# Editing a minibinder against a Mesorhizobium acetyltransferase

The target is an acetyltransferase from an unclassified Mesorhizobium.

Target sequence: MDAQVVENVEQDRFELPIAGDMFAAAYYRLEGGKVALIHTEVPSEFSGQGIASRLAQGTFELLRKTGRKAILKCPFMSRFFAKHPDYADVLDG

Starting binder: NAFEDLREQVDAFQMALSQFSANGGKTGYKGLPGLTSFRDFENLYDRIIDRFERLRREARGASRRLRRRIDSAFDDFRDTFDFVRERLAR

Backbone model:
């Protein structure tokens, strides 16, 4: 499926639609003008299919496009960044 | 080393918690046996908190950089669990 990550500002999360009304989510809080990525959720039916990586990639792309910086509090997002250090411009480390 | 071992446990905990919370806390997580209710997660959380506290005491003579890494990991661990606790209460 060609779904793209979108931001849901009312729920403070980035979403990757998967199927029907199911989506993966990266929840955040605004901290000092930065986006603190706190918690990532992927429905168990879709674990192991690269959904979390697609969510992370789309989240970092949106942050880059909008000039925002992230704080990585979620271990998954930290592991994604370790494998994709090209996103260093999005982190204020 | 002790910090690396603890980080591995935290990673596994957070992966299991991620799927558990995505199901609204109603369906057992298949990745870690014995983690089928939020109470199971609370019990393991408490044990990991105890491990962080022991590590901080053992690291009092360590470099400033290592102590800050431990404290940051500890703060993040508490923040993410508190977020999930509040989320599942609704």
């Amino acid at each position: 499926m060609d779904a793209q990550v979108v931001e849901n500002v009312e729920q403070d999360r980035f979403e990757l639609p998967i199927a029907g009304d199911m989506f993966a989510a990266a929840y955040y809080r605004l901290e000092g003008g930065k986006v603190a990525l706190i918690h990532t959720e992927v429905p168990s039916e879709f674990s192991g299919q690269g959904i979390a990586s697609r969510l992370a990639q789309g989240t970092f792309e949106l942050l880059r496009k909008t000039g925002r910086k992230a704080i990585l509090k979620c271990p998954f997002m930290s592991r994604f960044f370790a494998k994709h250090p090209d996103y260093a411009d999005v982190l204020d480390g | 080393n002790a910090f690396e071992d603890l980080r591995e446990q935290v990673d596994a905990f957070q992966m299991a918690l991620s799927q558990f919370s995505a199901n609204g806390g109603k369906t057992g997580y298949k990745g870690l046996p014995g983690l089928t209710s939020f109470r199971d997660f609370e019990n393991l959380y408490d044990r990991i908190i105890d491990r962080f506290e022991r590590l901080r005491r053992e690291a009092r003579g360590a470099s400033r950089r290592l102590r800050r890494r431990i404290d940051s990991a500890f703060d993040d661990f508490r923040d993410t669990f508190d977020f999930v606790r509040e989320r599942l209460a609704r």

All structures and binding effects here are computed rather than measured, and would need experiments to confirm them.

## The helix 1 face

The first mutant pairs Q14W with Q19Y in binder helix 1, where Gln14 rests on the target's Pro75 and Gln19 grazes its Val42 and Ser47. The predicted effect on binding is detrimental, so the starting design remains the parent sequence. The complex cannot be modelled with confidence. Two bulky rings may be hard to accommodate, but either edit could be responsible.

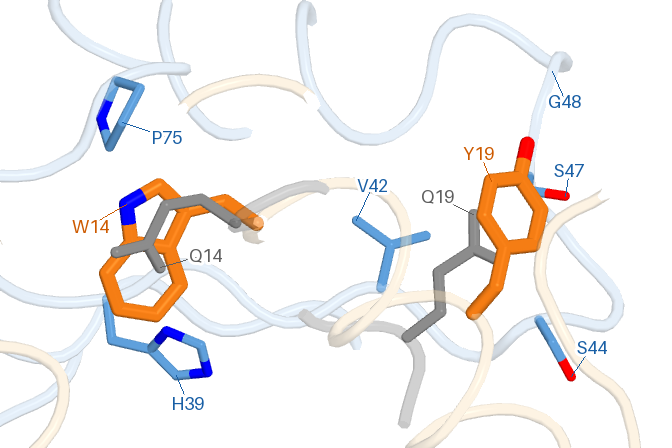
Q14W and Q19Y overlaid on the earlier pose (old side chains gray, new ones orange), with target residues in blue, including Val42, Ser47 and Pro75. These views use one predicted model apiece and draw its polar contacts as dashes; the text goes by what most predictions agree on, which may be fewer bonds.

Next the binder is altered by Q14H alone, at the same contact with target Pro75. Its predicted grip tightens greatly, and this becomes the parent sequence. His14 still lies against the proline, while binder Ser18 gains a hydrogen bond to the target's Val42 backbone and binder Gln19 settles on target Ser44. A compact, flat ring probably suits the proline and may help seat the helix.

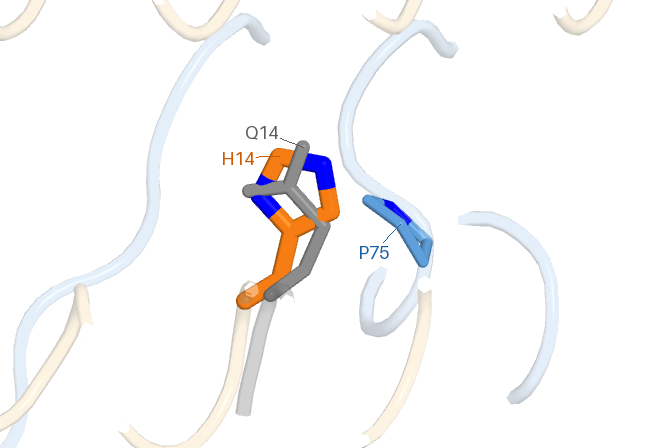
Q14H beside target Pro75.

## Helix 3 and its helix 1 neighbors

F83M replaces a helix 3 ring that sits on the target's Tyr27, Ile38 and His39. Introduced into the parent sequence, it produces a large predicted loss in binding and is dropped. No reliable pose emerges. Methionine is hydrophobic too, so this patch of target strands seems to need the shape or rigidity of the ring as well.

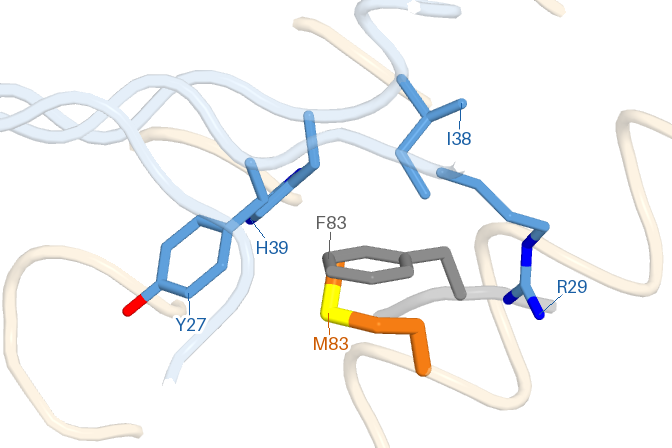
F83M with target Tyr27, Arg29, Ile38 and His39.

L17T and D76S come together, changing a leucine that leans on target His39 and an aspartate that lies against target Lys73. What they produce is much weaker predicted binding, and neither is kept. Thr17 hardly reaches His39, while Ser76 still touches Lys73. Lost hydrophobic cover and a lost negative charge near the lysine are both plausible causes.

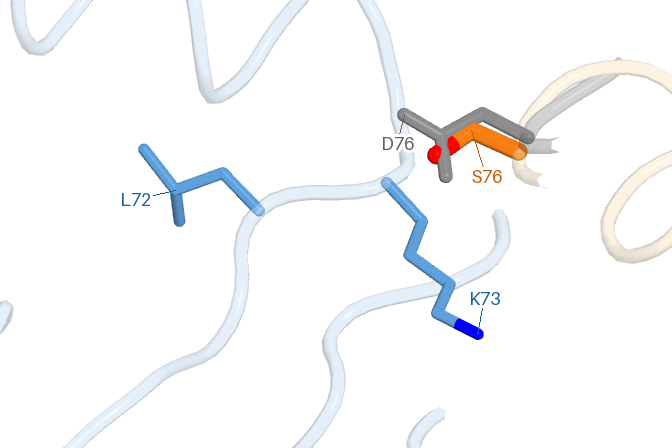
D76S near target Leu72 and Lys73.

D11Y and D79E each replace a salt-bridging aspartate: Asp11 pairs with target Arg79, and Asp79 with target Arg29 and Lys73. This mutant's predicted affinity rises above that of the parent sequence, and both edits are carried forward.

Tyr11 spreads over the target's Pro75, Phe76 and Arg79, and binder Glu8 takes over the salt bridge to Arg79. Glu79 packs against Lys73 and keeps that ion pair, but loses Arg29 and sits near the like-charged target Glu31. Adding aromatic packing while Arg79 still has a partner looks useful, though this mutant cannot divide the credit between the edits.

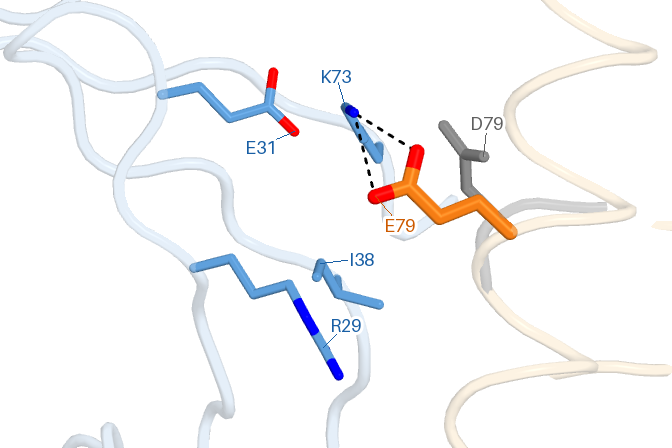
D79E among target Arg29, Glu31, Ile38 and Lys73.

H14Q and D76S change the binder residues resting on target Pro75 and Lys73, respectively. Their effect on binding is predicted to be unfavorable, and the parent sequence stays. Both contacts survive, and Gln14 even adds a hydrogen bond to target His39. Binder Thr80 gains one to the target's Ile38 backbone but leaves Lys73. The result fits the earlier preference for histidine at 14, although D76S may contribute.

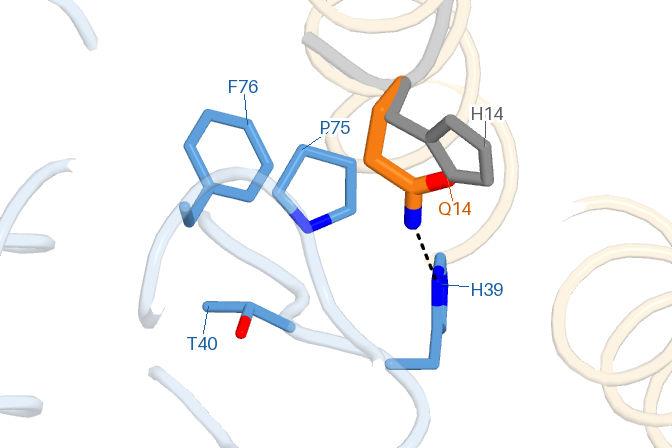
H14Q with target His39, Thr40, Pro75 and Phe76.

## Helix 1, from its tip to the target's His39–Val42 stretch

The binder is next altered by L17Q and S18Q. Leu17 covers target His39, and Ser18 hydrogen-bonds to the backbone of target Thr40 and Val42. The modelled grip loosens, so the pair is discarded. Gln17 only brushes His39, and Gln18 lies along target Thr40, Glu41 and Val42 without the serine's hydrogen bonds. The added packing apparently fails to make up for what is lost.

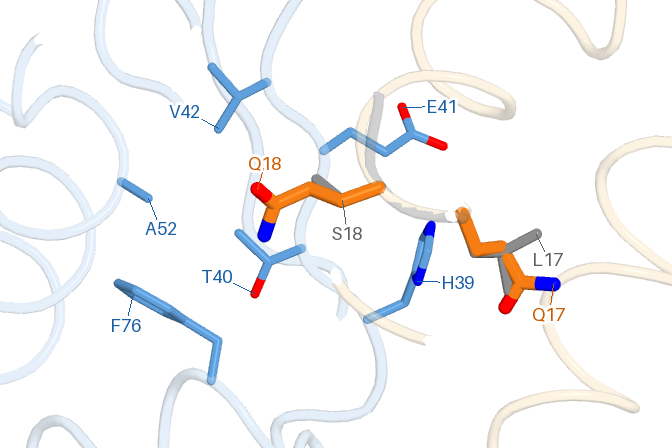
L17Q and S18Q near target His39, Thr40, Glu41 and Val42.

N1Q lengthens the binder's first residue, which has no stable contact with the target. In the parent sequence it produces a loss in predicted binding and is not retained. Gln1 makes no stable contact either, so the contacts do not explain this result.

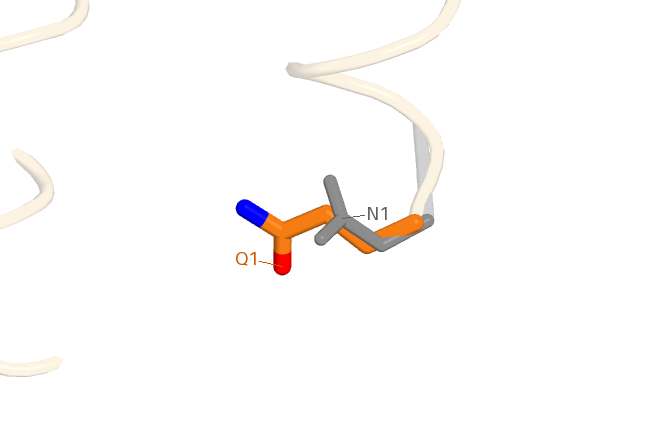
N1Q, with no target residue close enough to be drawn.

S18I and Q19Y replace the serine bonded to the target backbone and the glutamine resting on target Ser44. They yield far weaker predicted binding and are set aside. Ile18 packs against target Thr40, Glu41, Val42 and Phe76, with a main-chain hydrogen bond to Val42, and Tyr19 touches target Val42, Ser44 and Ser47. However, the serine hydroxyl is gone, and binder Thr80 comes away from target Ile38 and Lys73. Extra bulk on helix 1 may shift how helix 3 sits.

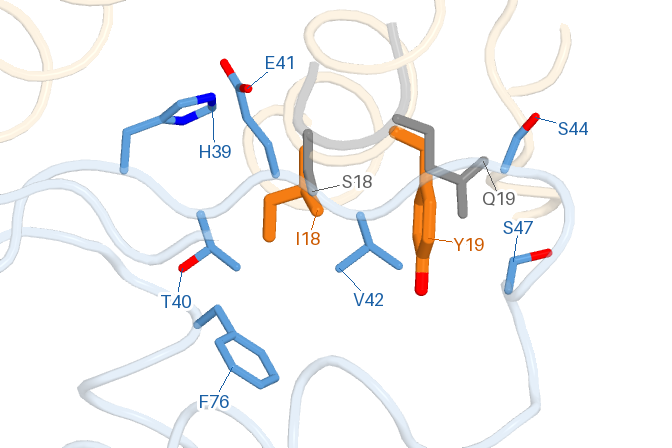
S18I and Q19Y with target Thr40, Glu41, Val42, Ser44, Ser47 and Phe76.

## The patches around target Pro75 and Tyr27

Y11V shrinks the binder residue that spans target Pro75, Phe76 and Arg79. The mutant's computed affinity sinks below that of the parent sequence, so tyrosine stays. Val11 reaches only Arg79. This single edit suggests that the ring's reach across the target helix matters, and that a small hydrophobic group cannot substitute.

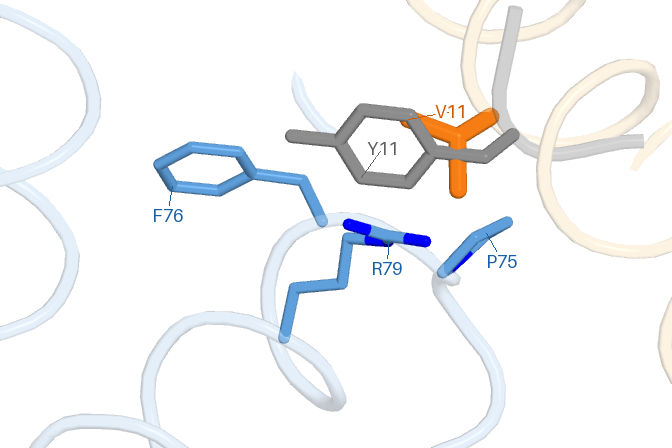
Y11V facing target Pro75, Phe76 and Arg79.

F83Q puts an amide in place of the ring on target Tyr27, Ile38 and His39. Its predicted effect on binding is strongly detrimental, and it is dropped. As with methionine, the binder has no dependable placement. A flexible polar side chain is probably a poor cover for this largely nonpolar patch.

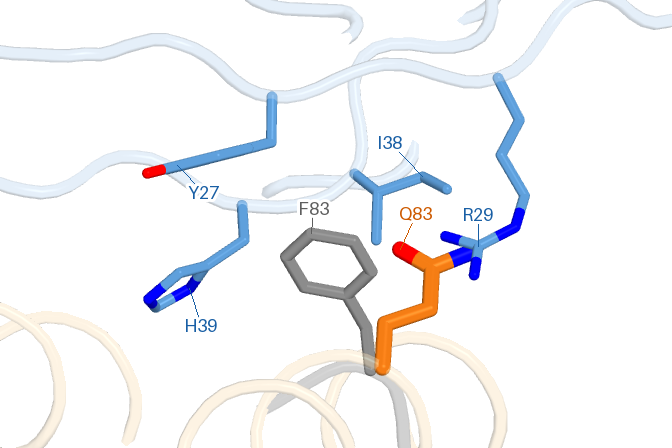
F83Q overlaid on the earlier pose, with target Tyr27, Arg29, Ile38 and His39.

The binder then receives M15Y and F83Y. Met15 only skims target Phe76, while Phe83 occupies the patch just described. The predicted grip loosens sharply, leaving the parent sequence unchanged. Tyr15 grazes target Ser47 and Gly48, and Tyr83 keeps the phenylalanine's partners, though binder Thr80 loses target Lys73. These modest changes do not explain so large a drop. The added hydroxyl at 83 may fit poorly, but M15Y could also be the cause.

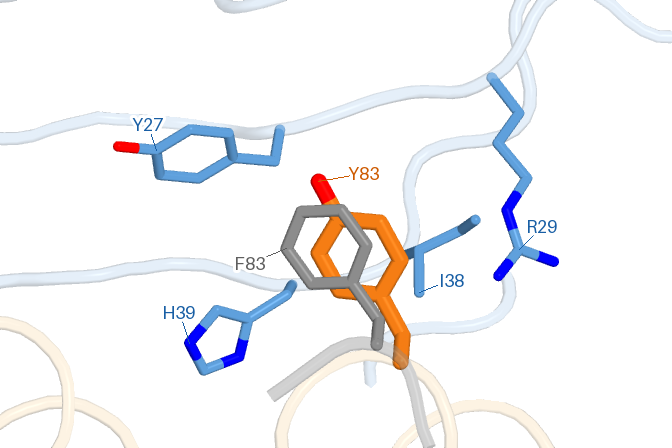
F83Y with target Tyr27, Arg29, Ile38 and His39.

Y11H and F83Y change both the ring on target Pro75, Phe76 and Arg79 and the ring on target Tyr27, Ile38 and His39. Together they produce a large loss in predicted binding, and neither is adopted. The model settles on no trustworthy pose. Both mutants containing F83Y fare badly, which casts suspicion on it, but it is never tested alone.

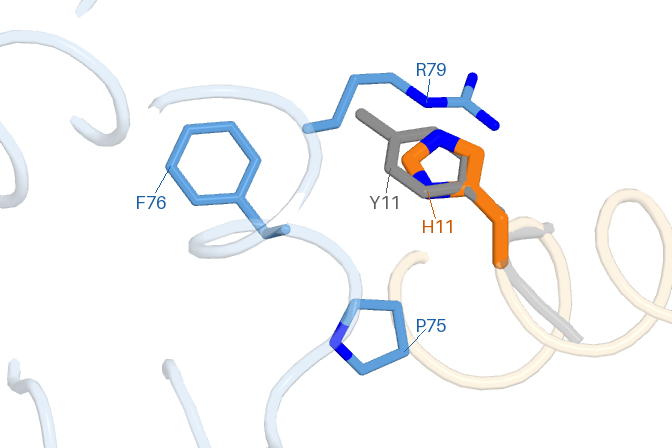
Y11H overlaid on the earlier pose, with target Pro75, Phe76 and Arg79.

## Polar contacts along the target's strands and loops

R87E reverses a charge on binder helix 3. Arg87 forms a salt bridge with target Glu41 and both packs against and hydrogen-bonds to target Tyr27, despite lying near target Arg13. What the edit produces is much weaker predicted binding, so arginine stays. The pose becomes uncertain. Glutamate would face Glu41 with the same charge, which likely outweighs any attraction to Arg13.

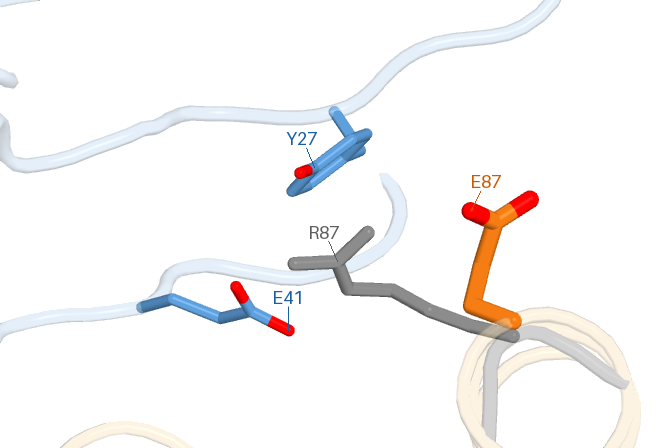
R87E overlaid on the earlier pose, with target Tyr27 and Glu41.

S18D on its own replaces the hydroxyl that bonds to the target's Thr40 and Val42 backbone. The mutant's predicted affinity falls far below that of the parent sequence, and it is discarded. Asp18 instead hydrogen-bonds to target His39 and packs on His39 and Thr40. Binder Leu17, Gln19 and Ser21 lose their packing on target His39, Ser44 and Glu41, respectively.

Unlike a hydroxyl, a carboxylate cannot donate a hydrogen bond. Taken with the glutamine and isoleucine mutants, this suggests that the site favors serine's small size and its ability to pair with the backbone.

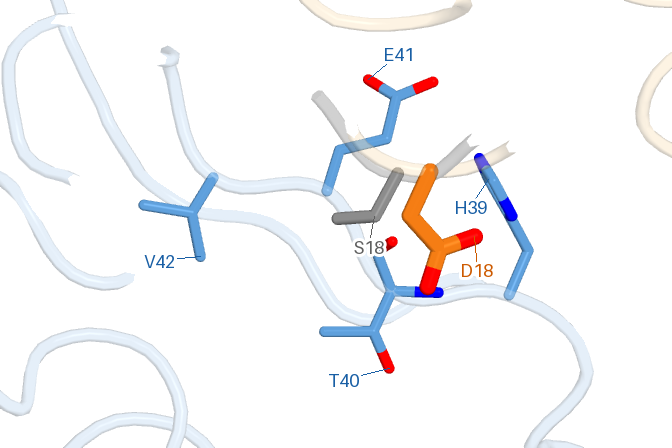
S18D beside target His39, Thr40, Glu41 and Val42.

E79K and E86M replace two binder glutamates. Glu79 pairs with target Lys73 while lying near target Glu31, and Glu86 has no lasting target contact. The computed effect on binding is unfavorable, so both glutamates remain. Lys79 puts a positive charge beside Lys73, and Met86 makes no lasting contact. Turning a salt bridge into a repulsion is the likelier cause, although the edits are not separated.

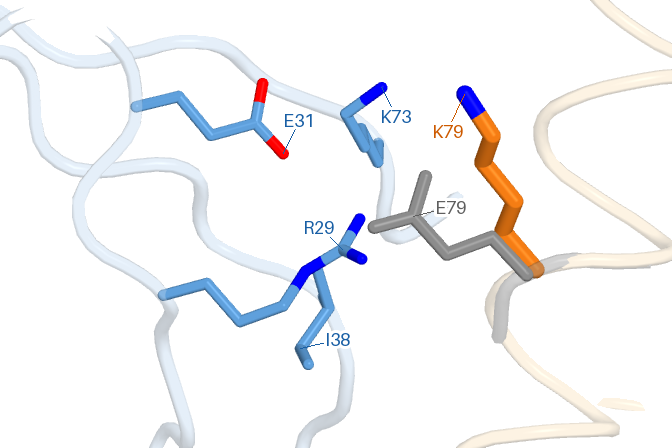
E79K among target Arg29, Glu31, Ile38 and Lys73.

With R87W, the binder is altered again at the arginine linking target Tyr27 and Glu41. Its predicted grip loosens, and the edit is not kept. Trp87 still packs on Tyr27 but has neither the hydrogen bond nor the salt bridge. The loss is milder than with glutamate, perhaps because some packing survives and nothing repels Glu41.

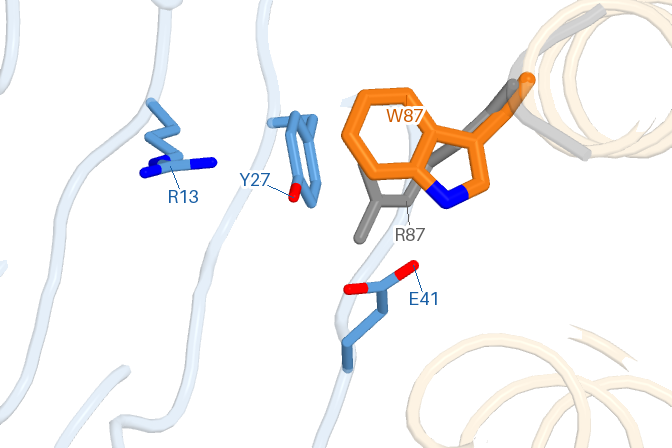
R87W with target Arg13, Tyr27 and Glu41.

V84T swaps a methyl for a hydroxyl on a binder residue that packs against target His39. Introduced into the parent sequence, it produces a predicted loss in binding, so valine stays. Thr84 keeps the packing and adds a hydrogen bond to His39, but binder Leu17 loses its contact there. Nonpolar cover on this histidine seems to be worth more than another polar partner.

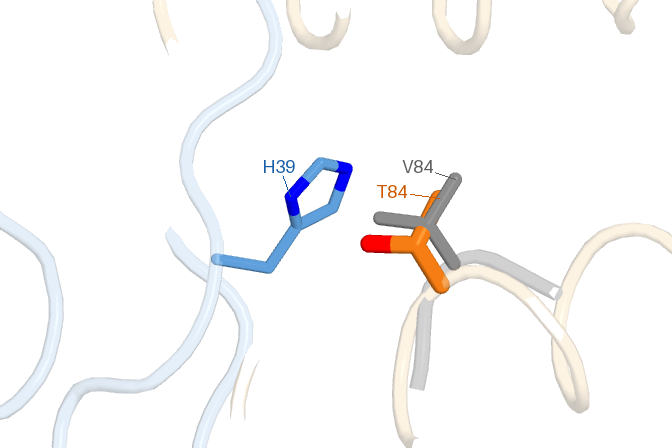
V84T against target His39.

## What this target wants from a binder

The best design overall carries D11Y, Q14H and D79E. It is predicted to bind far better than the starting design, with a confidently modelled interface.

Final binder: NAFEDLREQVYAFHMALSQFSANGGKTGYKGLPGLTSFRDFENLYDRIIDRFERLRREARGASRRLRRRIDSAFDDFRETFDFVRERLAR

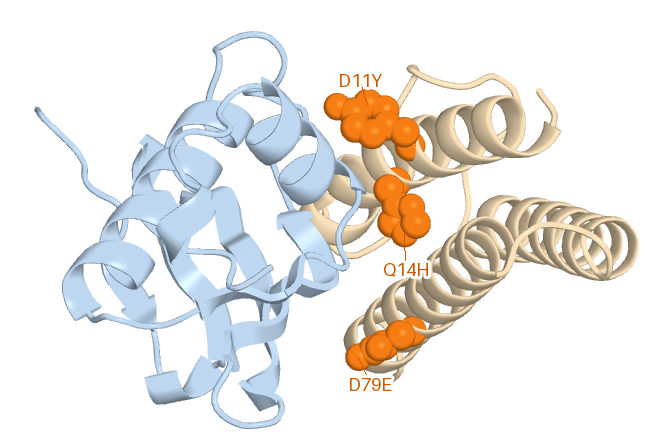
The whole final complex, with the target pale blue, the binder pale orange and the side chains that differ from the start as orange spheres.

On binder helix 1, the predictions favor rings against the target's helix: His14 on Pro75, and Tyr11 across Pro75, Phe76 and Arg79, with binder Glu8 supplying the counter-charge. Position 18 does best as a small serine bonded to the target backbone. Binder Ser21 and Asn23 add hydrogen bonds nearby, though neither is varied.

On helix 3, they favor phenylalanine at 83 over target Tyr27, Ile38 and His39, and arginine at 87 between target Tyr27 and Glu41. Nonpolar Val84 and helix 1's Leu17 appear to suit target His39. Acidic residues at 76 and 79 appear to suit target Lys73, though that evidence comes from paired edits.

The predictions argue against losing the ring at 83, shrinking Tyr11, enlarging or charging Ser18, and placing like charges against target Glu41 or Lys73. They also caution against trading nonpolar cover on target His39 for polar groups, since the edits that add a hydrogen bond there all occur in mutants with weaker predicted binding.